The target is a helix-turn-helix protein from Pseudomonadota.

Target sequence: MEYDKDEFDNVTIPFEVVKIKLEQNINSLGAWRIYRNLSQQEVAEKTGLSQSAISQAERKGNRPQKRTREKLAKIYGCTPEQLAV

Starting antibody Fv, numbered sequentially along each chain: VH: QVQLLESGGKLVKPGGSLRLSCAASGFTFSDYDMIWIRQAPGKGLEWISYISKHGYNKIYADSLMGRFTISRDNAKNSLYLQMNSLRTEDTAVYYCARKTSISRLSFGILDAFPHWGQGTLVTVSS VL: DIVMTQSPLSLPVTPGEPASISCRSSQSFLKVFGYTFVEWYLQKPGQSPQLLIYLNSKRFSGVPDRFSGSGSGTDFTLKISRVEAEDAGVYYCMQTLQMPYTFGGGTKVEIK

The predicted pose of the binder on its target:
Amino acid sequence: MEYDKDEFDNVTIPFEVVKIKLEQNINSLGAWRIYRNLSQQEVAEKTGLSQSAISQAERKGNRPQKRTREKLAKIYGCTPEQLAV
Amino acid sequence: QVQLLESGGKLVKPGGSLRLSCAASGFTFSDYDMIWIRQAPGKGLEWISYISKHGYNKIYADSLMGRFTISRDNAKNSLYLQMNSLRTEDTAVYYCARKTSISRLSFGILDAFPHWGQGTLVTVSS
Amino acid sequence: DIVMTQSPLSLPVTPGEPASISCRSSQSFLKVFGYTFVEWYLQKPGQSPQLLIYLNSKRFSGVPDRFSGSGSGTDFTLKISRVEAEDAGVYYCMQTLQMPYTFGGGTKVEIK
Repeated sequence: MEYDKDEFDNVTIPFEVVKIKLEQNINSLGAWRIYRNLSQQEVAEKTGLSQSAISQAERKGNRPQKRTREKLAKIYGCTPEQLAV
Repeated sequence: QVQLLESGGKLVKPGGSLRLSCAASGFTFSDYDMIWIRQAPGKGLEWISYISKHGYNKIYADSLMGRFTISRDNAKNSLYLQMNSLRTEDTAVYYCARKTSISRLSFGILDAFPHWGQGTLVTVSS
Repeated sequence: DIVMTQSPLSLPVTPGEPASISCRSSQSFLKVFGYTFVEWYLQKPGQSPQLLIYLNSKRFSGVPDRFSGSGSGTDFTLKISRVEAEDAGVYYCMQTLQMPYTFGGGTKVEIK
């Protein structure tokens, strides 16, 4: 996998993440959390946010801020660009 | 050999509650997402609920959200459906099924259900 | 929700003749990584449903090659090239593209 930010074809998403997004009608943040087998409460604890804030951030159509994507990317073991798609 | 066995179906009055169980054997239960499907007598199949392998994500058919709760106990290899405020239209055979990858795939998990239990009948009647 | 509409509701068939069952979705099935998430199940009298076809066109292990699935967009078809007595039962299509997962209403295949 290539993560050269100057070449958009280098951003790749695991098939299972895309299927979770479509299947469960949620955004990439939620799909990556489910893919990594983490609860919303666990992510809330790791981020210092409330569980309700995590739930709201995962709603389809929500466009998370870059700072939020950077924090979650470390937790999910992915790139902030993988969380924007 | 994969086996799923539902139990707990019985006659209940409208407004009552009932908990169904699905005992799993022959596979590592905690590796698989699970669903419940029901079939009213003489009618078609209806998916009603989903639970992820670790129990962190649960999805319900819209008409049943709030009355039914799916859960699992991976240590006991068991799936559950708690049904509250039962109505006559909930009369059905209830099946559990395992969400399973199909062989010959390079991509991993598929959404197929080759393994169903034999079903347990819930009758809701005055 | 994606509604799956099957036709016909009942299909009497003479043994040895072909059968065709139609399933139409309320939304177009755009390919996801080249896959179409449509499945076909057979429920024989008094039994649980059994998987026949997954990913629109792939036969599940042990399913005879007289069963085939095809289609795209909104129109999907299950064909049985030469119906046998053991094929009697109710056939269901199912979409697993998104939750809620939905089944067609069923097609009862009867052997004449």

All structures here are computer models, and the effects on binding are predictions that no experiment has tested.

## Step 1: Charged side chains

Heavy-chain Y56E and D111K together ranked far worse than the starting design, and the variant could not be placed reliably on the target. Tyr56 in CDR-H2 had rested against the target loop of Asn37, Leu38 and Ser39, while Asp111 in CDR-H3 had formed a salt bridge with target Lys19. Losing the ring or facing lysine with lysine could each have been costly.

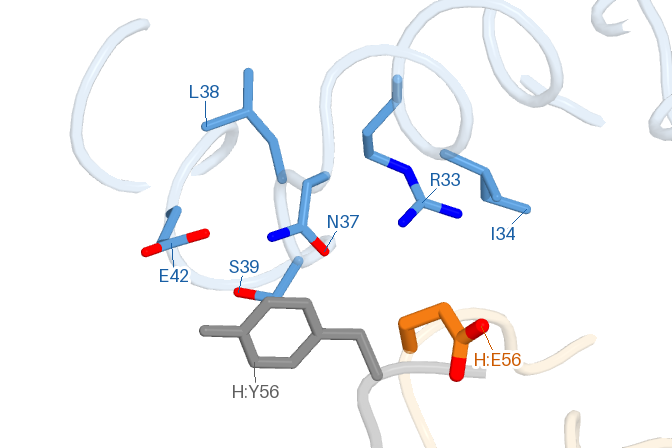
Heavy-chain Y56E near target Asn37, Leu38 and Ser39, with the old side chain gray, the new one orange and target residues blue. Here and below, any dashes link polar atoms that lie close in one sampled model; the text goes by what most predictions agree on, which may be fewer bonds.

## Step 2: Around target Glu23

Heavy-chain D111N with light-chain M99F was predicted to destabilize the complex severely, leaving its geometry uncertain. Asparagine removed the charge that paired with target Lys19. Met99 in CDR-L3 had lain against target Glu23, with a hydrogen bond between their backbones, and a rigid ring may have fitted there poorly.

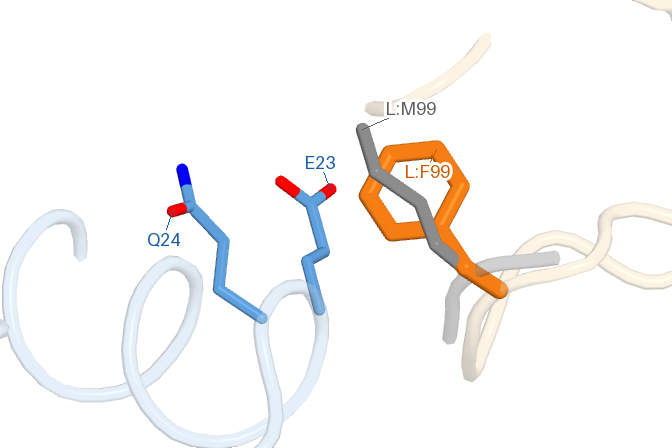
Light-chain M99F beside target Glu23 and Gln24.

## Step 3: Proline and glycine

With light-chain F33P and L97G, the design ranked far worse and had no dependable binding mode. Phe33 in CDR-L1 had contacted target Phe15, whereas Leu97 in CDR-L3 only grazed the target. Proline restricts a backbone and glycine loosens it, so either loop may have changed shape.

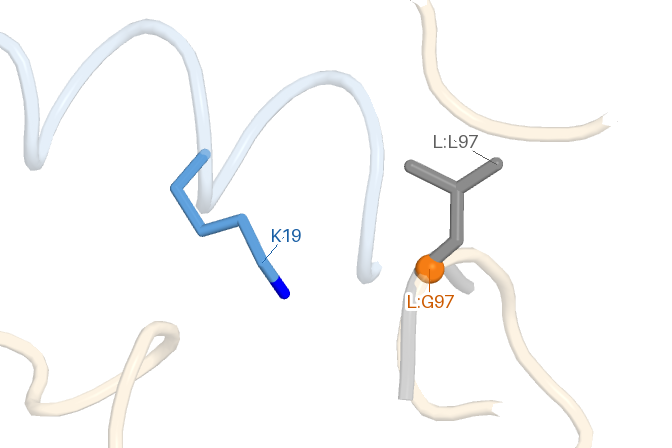
Light-chain L97G near target Lys19, overlaid on the earlier pose.

## Step 4: Shifting polarity

Heavy-chain H54F plus light-chain V32T was expected to reduce affinity sharply, and the model settled on no clear arrangement. His54 had met target Asn37, and Val32 had nestled against target Phe15 and Leu22. The pair put a nonpolar ring beside an amide and a hydroxyl in a hydrophobic patch, both plausible mismatches.

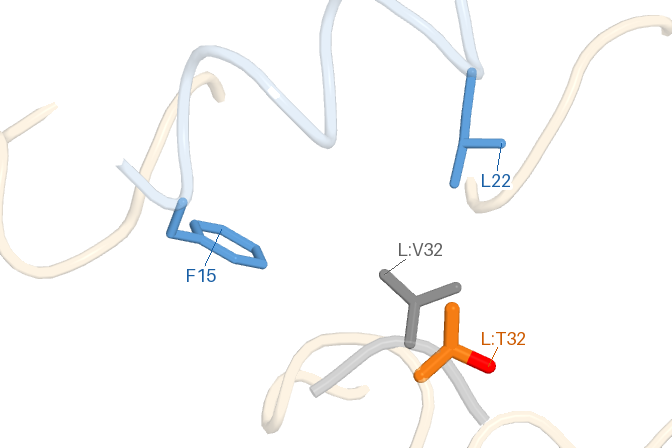
Light-chain V32T beside target Phe15 and Leu22.

## Step 5: Three contact residues

Heavy-chain Y56F, combined with light-chain F33R and M99A, ranked far worse, with no trustworthy pose. Position 56 kept its ring, but arginine brought charge next to target Phe15, and alanine removed most of the side chain beside target Glu23. Their separate costs were unknown.

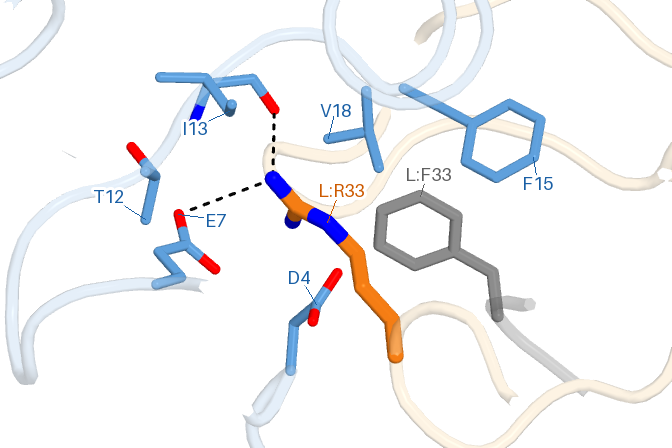
Light-chain F33R near target Ile13, Phe15 and Val18.

## Step 6: Arginine and tyrosine

Heavy-chain H54R and D111Y were predicted to stabilize the complex, and this variant became the working design. Arg54 kept the contact with target Asn37. Asp111 had paired with target Lys19 but also sat near the like charge of target Glu23. Tyr111 instead lay against Phe15 and Lys19 and hydrogen-bonded to Glu23, while light-chain Leu97 gained a backbone hydrogen bond to Lys19.

Trading a salt bridge for packing and relief from repulsion may explain the gain, although Arg54 could have contributed.

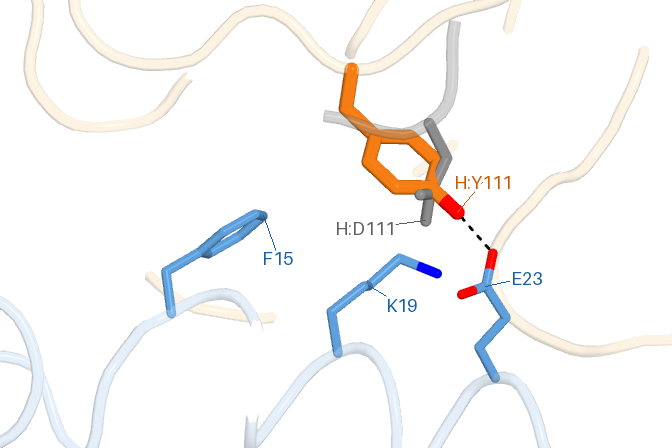
Heavy-chain D111Y among target Phe15, Lys19 and Glu23, with the old binder overlaid on the new pose.

## Step 7: Smaller side chains

Heavy-chain N57S with light-chain F33I and M99N ranked far worse than the working design, and its placement was unreliable. Asn57 had hydrogen-bonded to target Gln24 and touched Ile34, which serine might not reach. The light-chain mutations also shrank the side chains covering target Phe15, Val18 and Glu23.

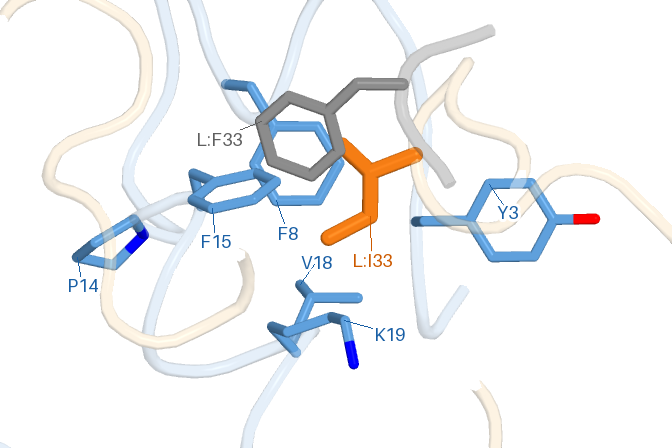
Light-chain F33I near target Phe15 and Val18, overlaid on the earlier pose.

## Step 8: Hydroxyls and an aspartate

Affinity was expected to fall with heavy-chain I109D and Y111F plus light-chain F37Y. Asp109 lost the contact that isoleucine had made with target Phe15. Phe111 kept its packing but, lacking a hydroxyl, could not hydrogen-bond to target Glu23. Tyr37 preserved the contacts with target Phe15 and Lys19, though the bond from light-chain Leu97 to Lys19 disappeared. The heavy-chain mutations seemed the likelier causes.

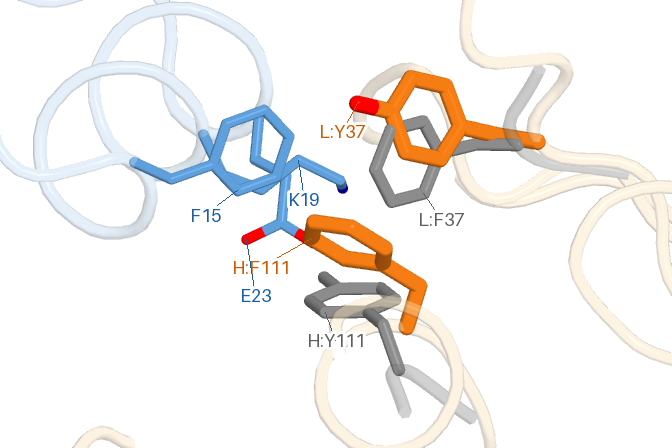
Heavy-chain Y111F and light-chain F37Y around target Phe15, Lys19 and Glu23.

## Step 9: Leucine and arginine

Pairing heavy-chain R54L with light-chain M99R was predicted to destabilize the complex greatly, and no convincing pose emerged. Leucine offered no polar group to target Asn37. Arginine beside target Glu23 might look attractive, but opposite charges need suitable geometry, and any benefit was not evident in this pair.

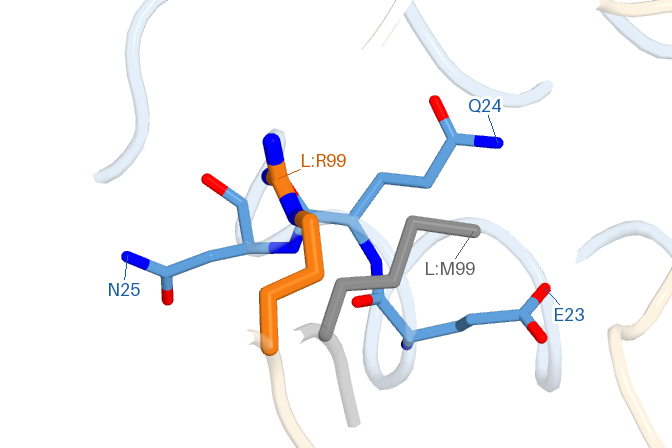
Light-chain M99R near target Glu23, Gln24 and Asn25, overlaid on the earlier pose.

## Step 10: Two lysines

Heavy-chain K99A and light-chain K31E ranked far worse, leaving the docking in doubt. Lys99 in CDR-H3 had formed a salt bridge with target Glu23, while Lys31 had no stable contact. Losing the bridge may have mattered, as may making the antibody more negative against an acidic surface.

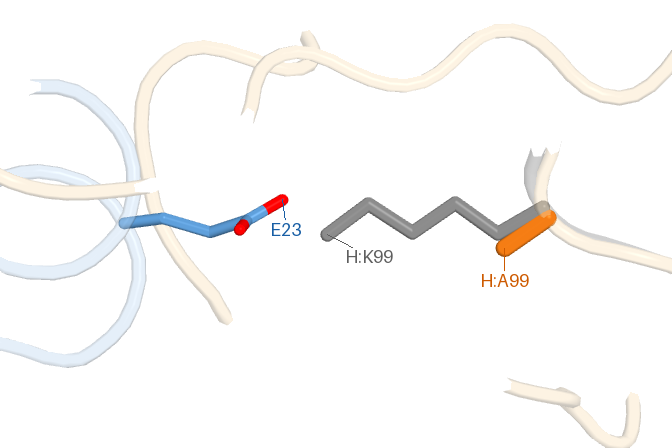
Heavy-chain K99A near target Glu23, overlaid on the earlier pose.

## Step 11: CDR-L1 and CDR-L3

A large drop in affinity was expected from light-chain F33R with M99L, again without a credible pose. Arginine replaced the ring against target Phe15 and Val18. Leucine kept position 99 hydrophobic, although its branched shape might not follow target Glu23 as methionine had.

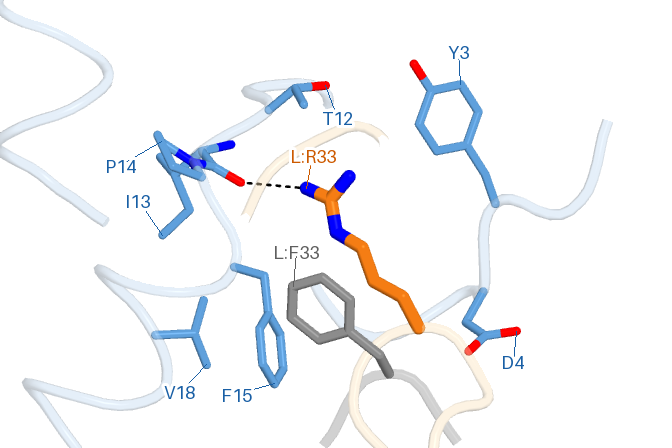
Light-chain F33R near target Pro14, Phe15 and Val18.

## Step 12: Tyrosine and lysine

Light-chain F33Y and M99K ranked far worse and gave no well-defined complex. Tyrosine retained a ring for target Phe15, making lysine beside target Glu23 the more drastic change. Every replacement of Met99 had now accompanied a large setback, though none was made alone.

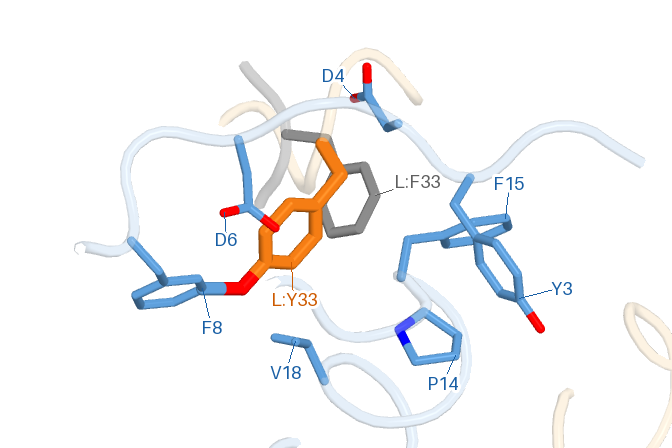
Light-chain F33Y near target Phe8, Phe15 and Val18.

## Step 13: Larger relatives

Heavy-chain K53R plus light-chain Y101W was predicted to be strongly destabilizing, with the antibody's position unresolved. Lys53 had only brushed target Asn37, but Tyr101 in CDR-L3 had both pressed against target Glu23 and hydrogen-bonded to it. Tryptophan is bulkier and holds its donor elsewhere, which may have disrupted that fit.

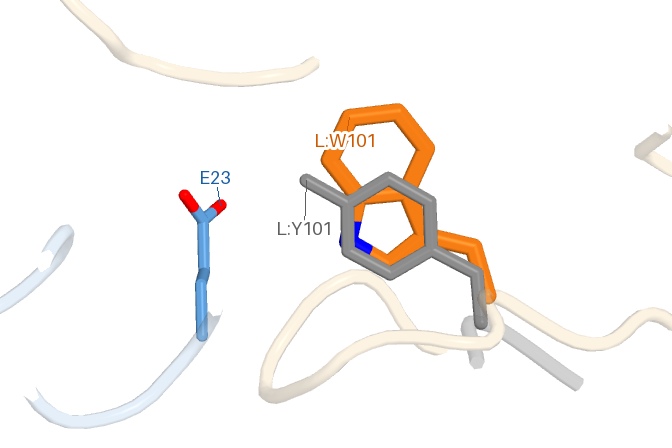
Light-chain Y101W beside target Glu23.

## Step 14: Nonpolar replacements

Heavy-chain S103I with light-chain F37M ranked about the same, so the working design was kept. Ile103 lost serine's faint contact with target Phe15, while Met37 covered Phe15 and Lys19 as phenylalanine had. Light-chain Val32 gained contact with Lys19, and light-chain Met99 lost its backbone bond to target Glu23. Position 37 apparently did not require a ring.

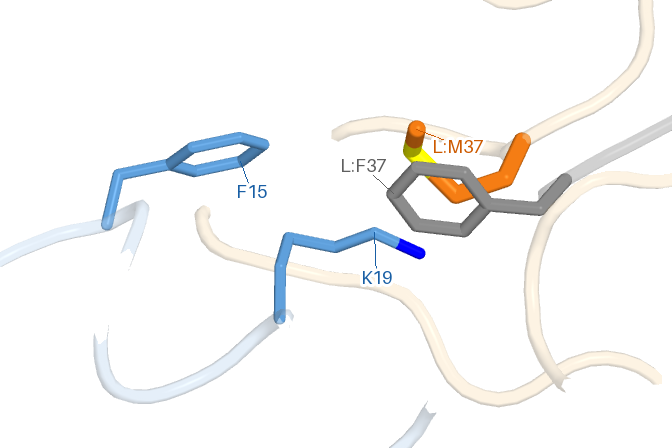
Light-chain F37M against target Phe15 and Lys19.

## Step 15: Both CDR3 loops

Heavy-chain G108Y and light-chain Q98K were expected to enhance affinity and were carried forward. Tyr108 lightly touched target Phe15, Glu16 and Lys19, where glycine had made no lasting contact. Lys98, like glutamine, only skimmed target Leu22 and Glu23.

Nearby, heavy-chain Tyr111 gained a hydrogen bond to Lys19 and heavy-chain Lys53 settled against target Asn37, while heavy-chain Ile109 and light-chain Phe37 lost contact with Phe15. These mixed shifts did not clearly explain the gain.

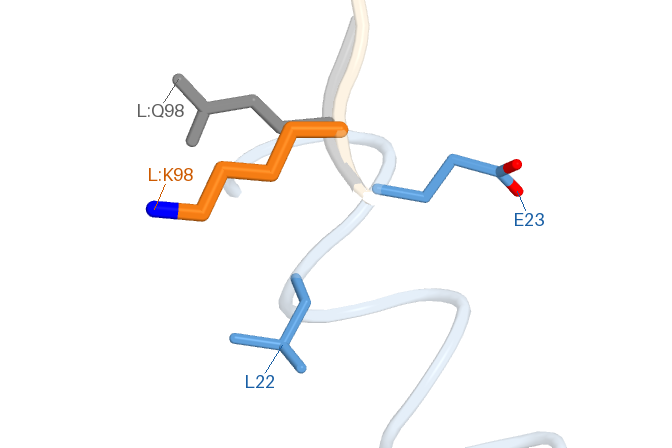
Light-chain Q98K near target Leu22 and Glu23.

## Step 16: CDR-H3 rings

The variant with heavy-chain F107V and Y111T ranked worse. Val107 lost a marginal contact with target Phe15. Thr111 scarcely reached target Lys19 and Glu23, both of which tyrosine had hydrogen-bonded, suggesting that a hydroxyl needed the ring's length. Heavy-chain Arg54 gained a salt bridge with target Glu42, but heavy-chain Ser103 lost a hydrogen bond to target Glu16.

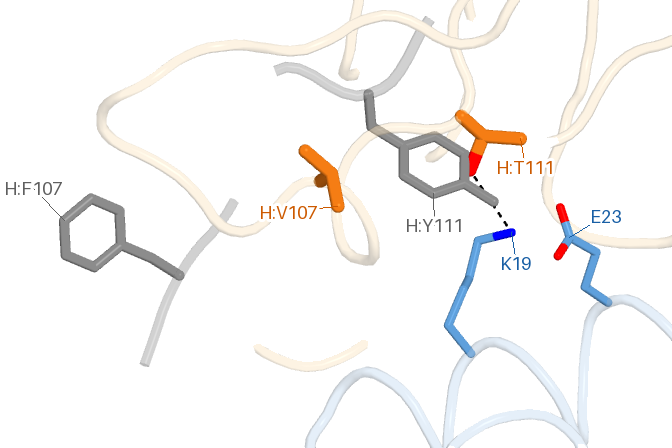
Heavy-chain Y111T and F107V with target Lys19 and Glu23, the old binder overlaid on the new pose.

## Step 17: Proline and tyrosine

Heavy-chain Y50P with light-chain F33Y was predicted to destabilize the complex badly, and no reliable orientation was found. Tyr33 kept a ring for target Phe15 and Val18. Proline removed the hydrogen bond from Tyr50 to target Gln24 and may have distorted the strand entering CDR-H2.

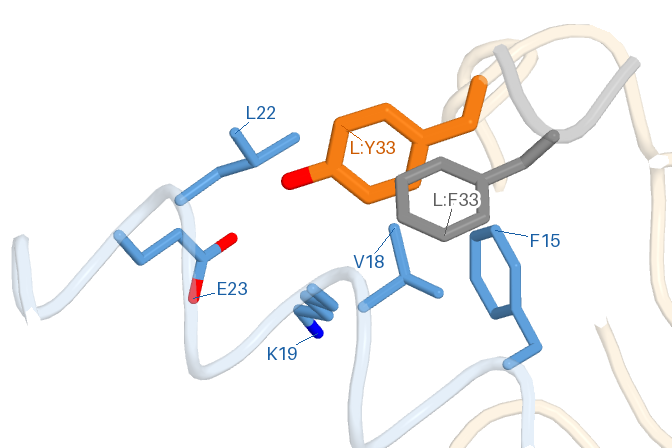
Light-chain F33Y near target Phe15, Val18 and Lys19.

## Step 18: CDR-H2 and CDR-L1

Heavy-chain S52N and Y56F, together with light-chain F33Y, ranked better and became the working design. Asn52 just reached target Asn37, where serine had no steady contact. Phe56 added Asn37 to its contacts with target Leu38 and Ser39, and Tyr33 kept target Phe15 but left Val18.

Heavy-chain Arg54 gained a salt bridge with target Glu42, heavy-chain Tyr108 met target Glu16, and light-chain Tyr35 met Phe15. These gains apparently outweighed the loss of heavy-chain contacts from Tyr50 to target Gln24, Lys53 to Asn37, and Lys99 to Glu23. Y56F and F33Y had both appeared in much poorer variants, so a combination's ranking need not apply to each member.

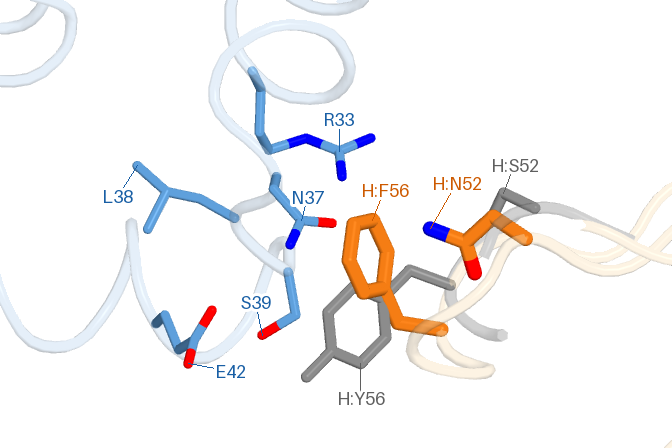
Heavy-chain Y56F and S52N beside target Asn37, Leu38, Ser39 and Glu42.

## What the predictions favor

The best design came from step 18 and ranked far better than the start, with a confidently modeled interface. It carried heavy-chain S52N, H54R, Y56F, G108Y and D111Y, and light-chain F33Y and Q98K.

Final sequence: VH: QVQLLESGGKLVKPGGSLRLSCAASGFTFSDYDMIWIRQAPGKGLEWISYINKRGFNKIYADSLMGRFTISRDNAKNSLYLQMNSLRTEDTAVYYCARKTSISRLSFYILYAFPHWGQGTLVTVSS VL: DIVMTQSPLSLPVTPGEPASISCRSSQSFLKVYGYTFVEWYLQKPGQSPQLLIYLNSKRFSGVPDRFSGSGSGTDFTLKISRVEAEDAGVYYCMQTLKMPYTFGGGTKVEIK

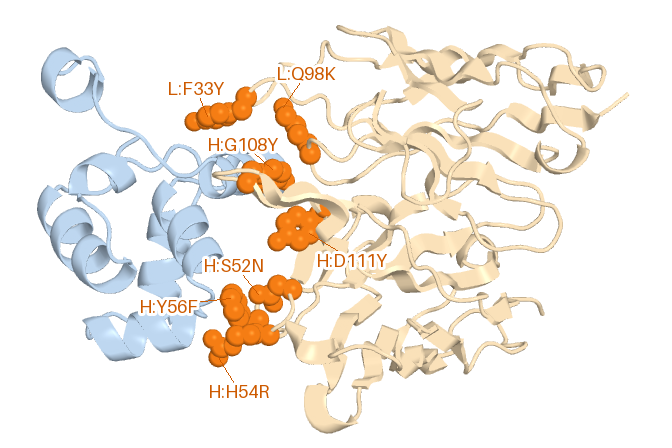
The final complex, with the target pale blue, the binder pale orange and mutated side chains as orange spheres.

Around target Phe15, Lys19 and Leu22, the predictions favored hydrophobic and aromatic cover: light-chain Val32, Tyr33, Tyr35 and Phe37 (or methionine), with heavy-chain Tyr108. At target Glu23, they favored light-chain Met99 for packing and Tyr101 for hydrogen bonding. Tyrosine was also the best-ranked choice at heavy-chain 111, though it was not among the final model's main contacts.

Target Gln24 and Ile34 were served by the amide side chain of heavy-chain Asn57, with Ile59 also against Gln24. The target loop from Asn37 to Ser39 suited a ring at heavy-chain 56 and a long, positive side chain at 54 that could bond to the Asn37 backbone and reach target Glu42.

Since mutations always came in groups, the cautions remain inferences. The predictions argued against placing charge on target Phe15, replacing light-chain Met99 or Tyr101, shortening heavy-chain Asn57 or Tyr111, and introducing proline at contact positions.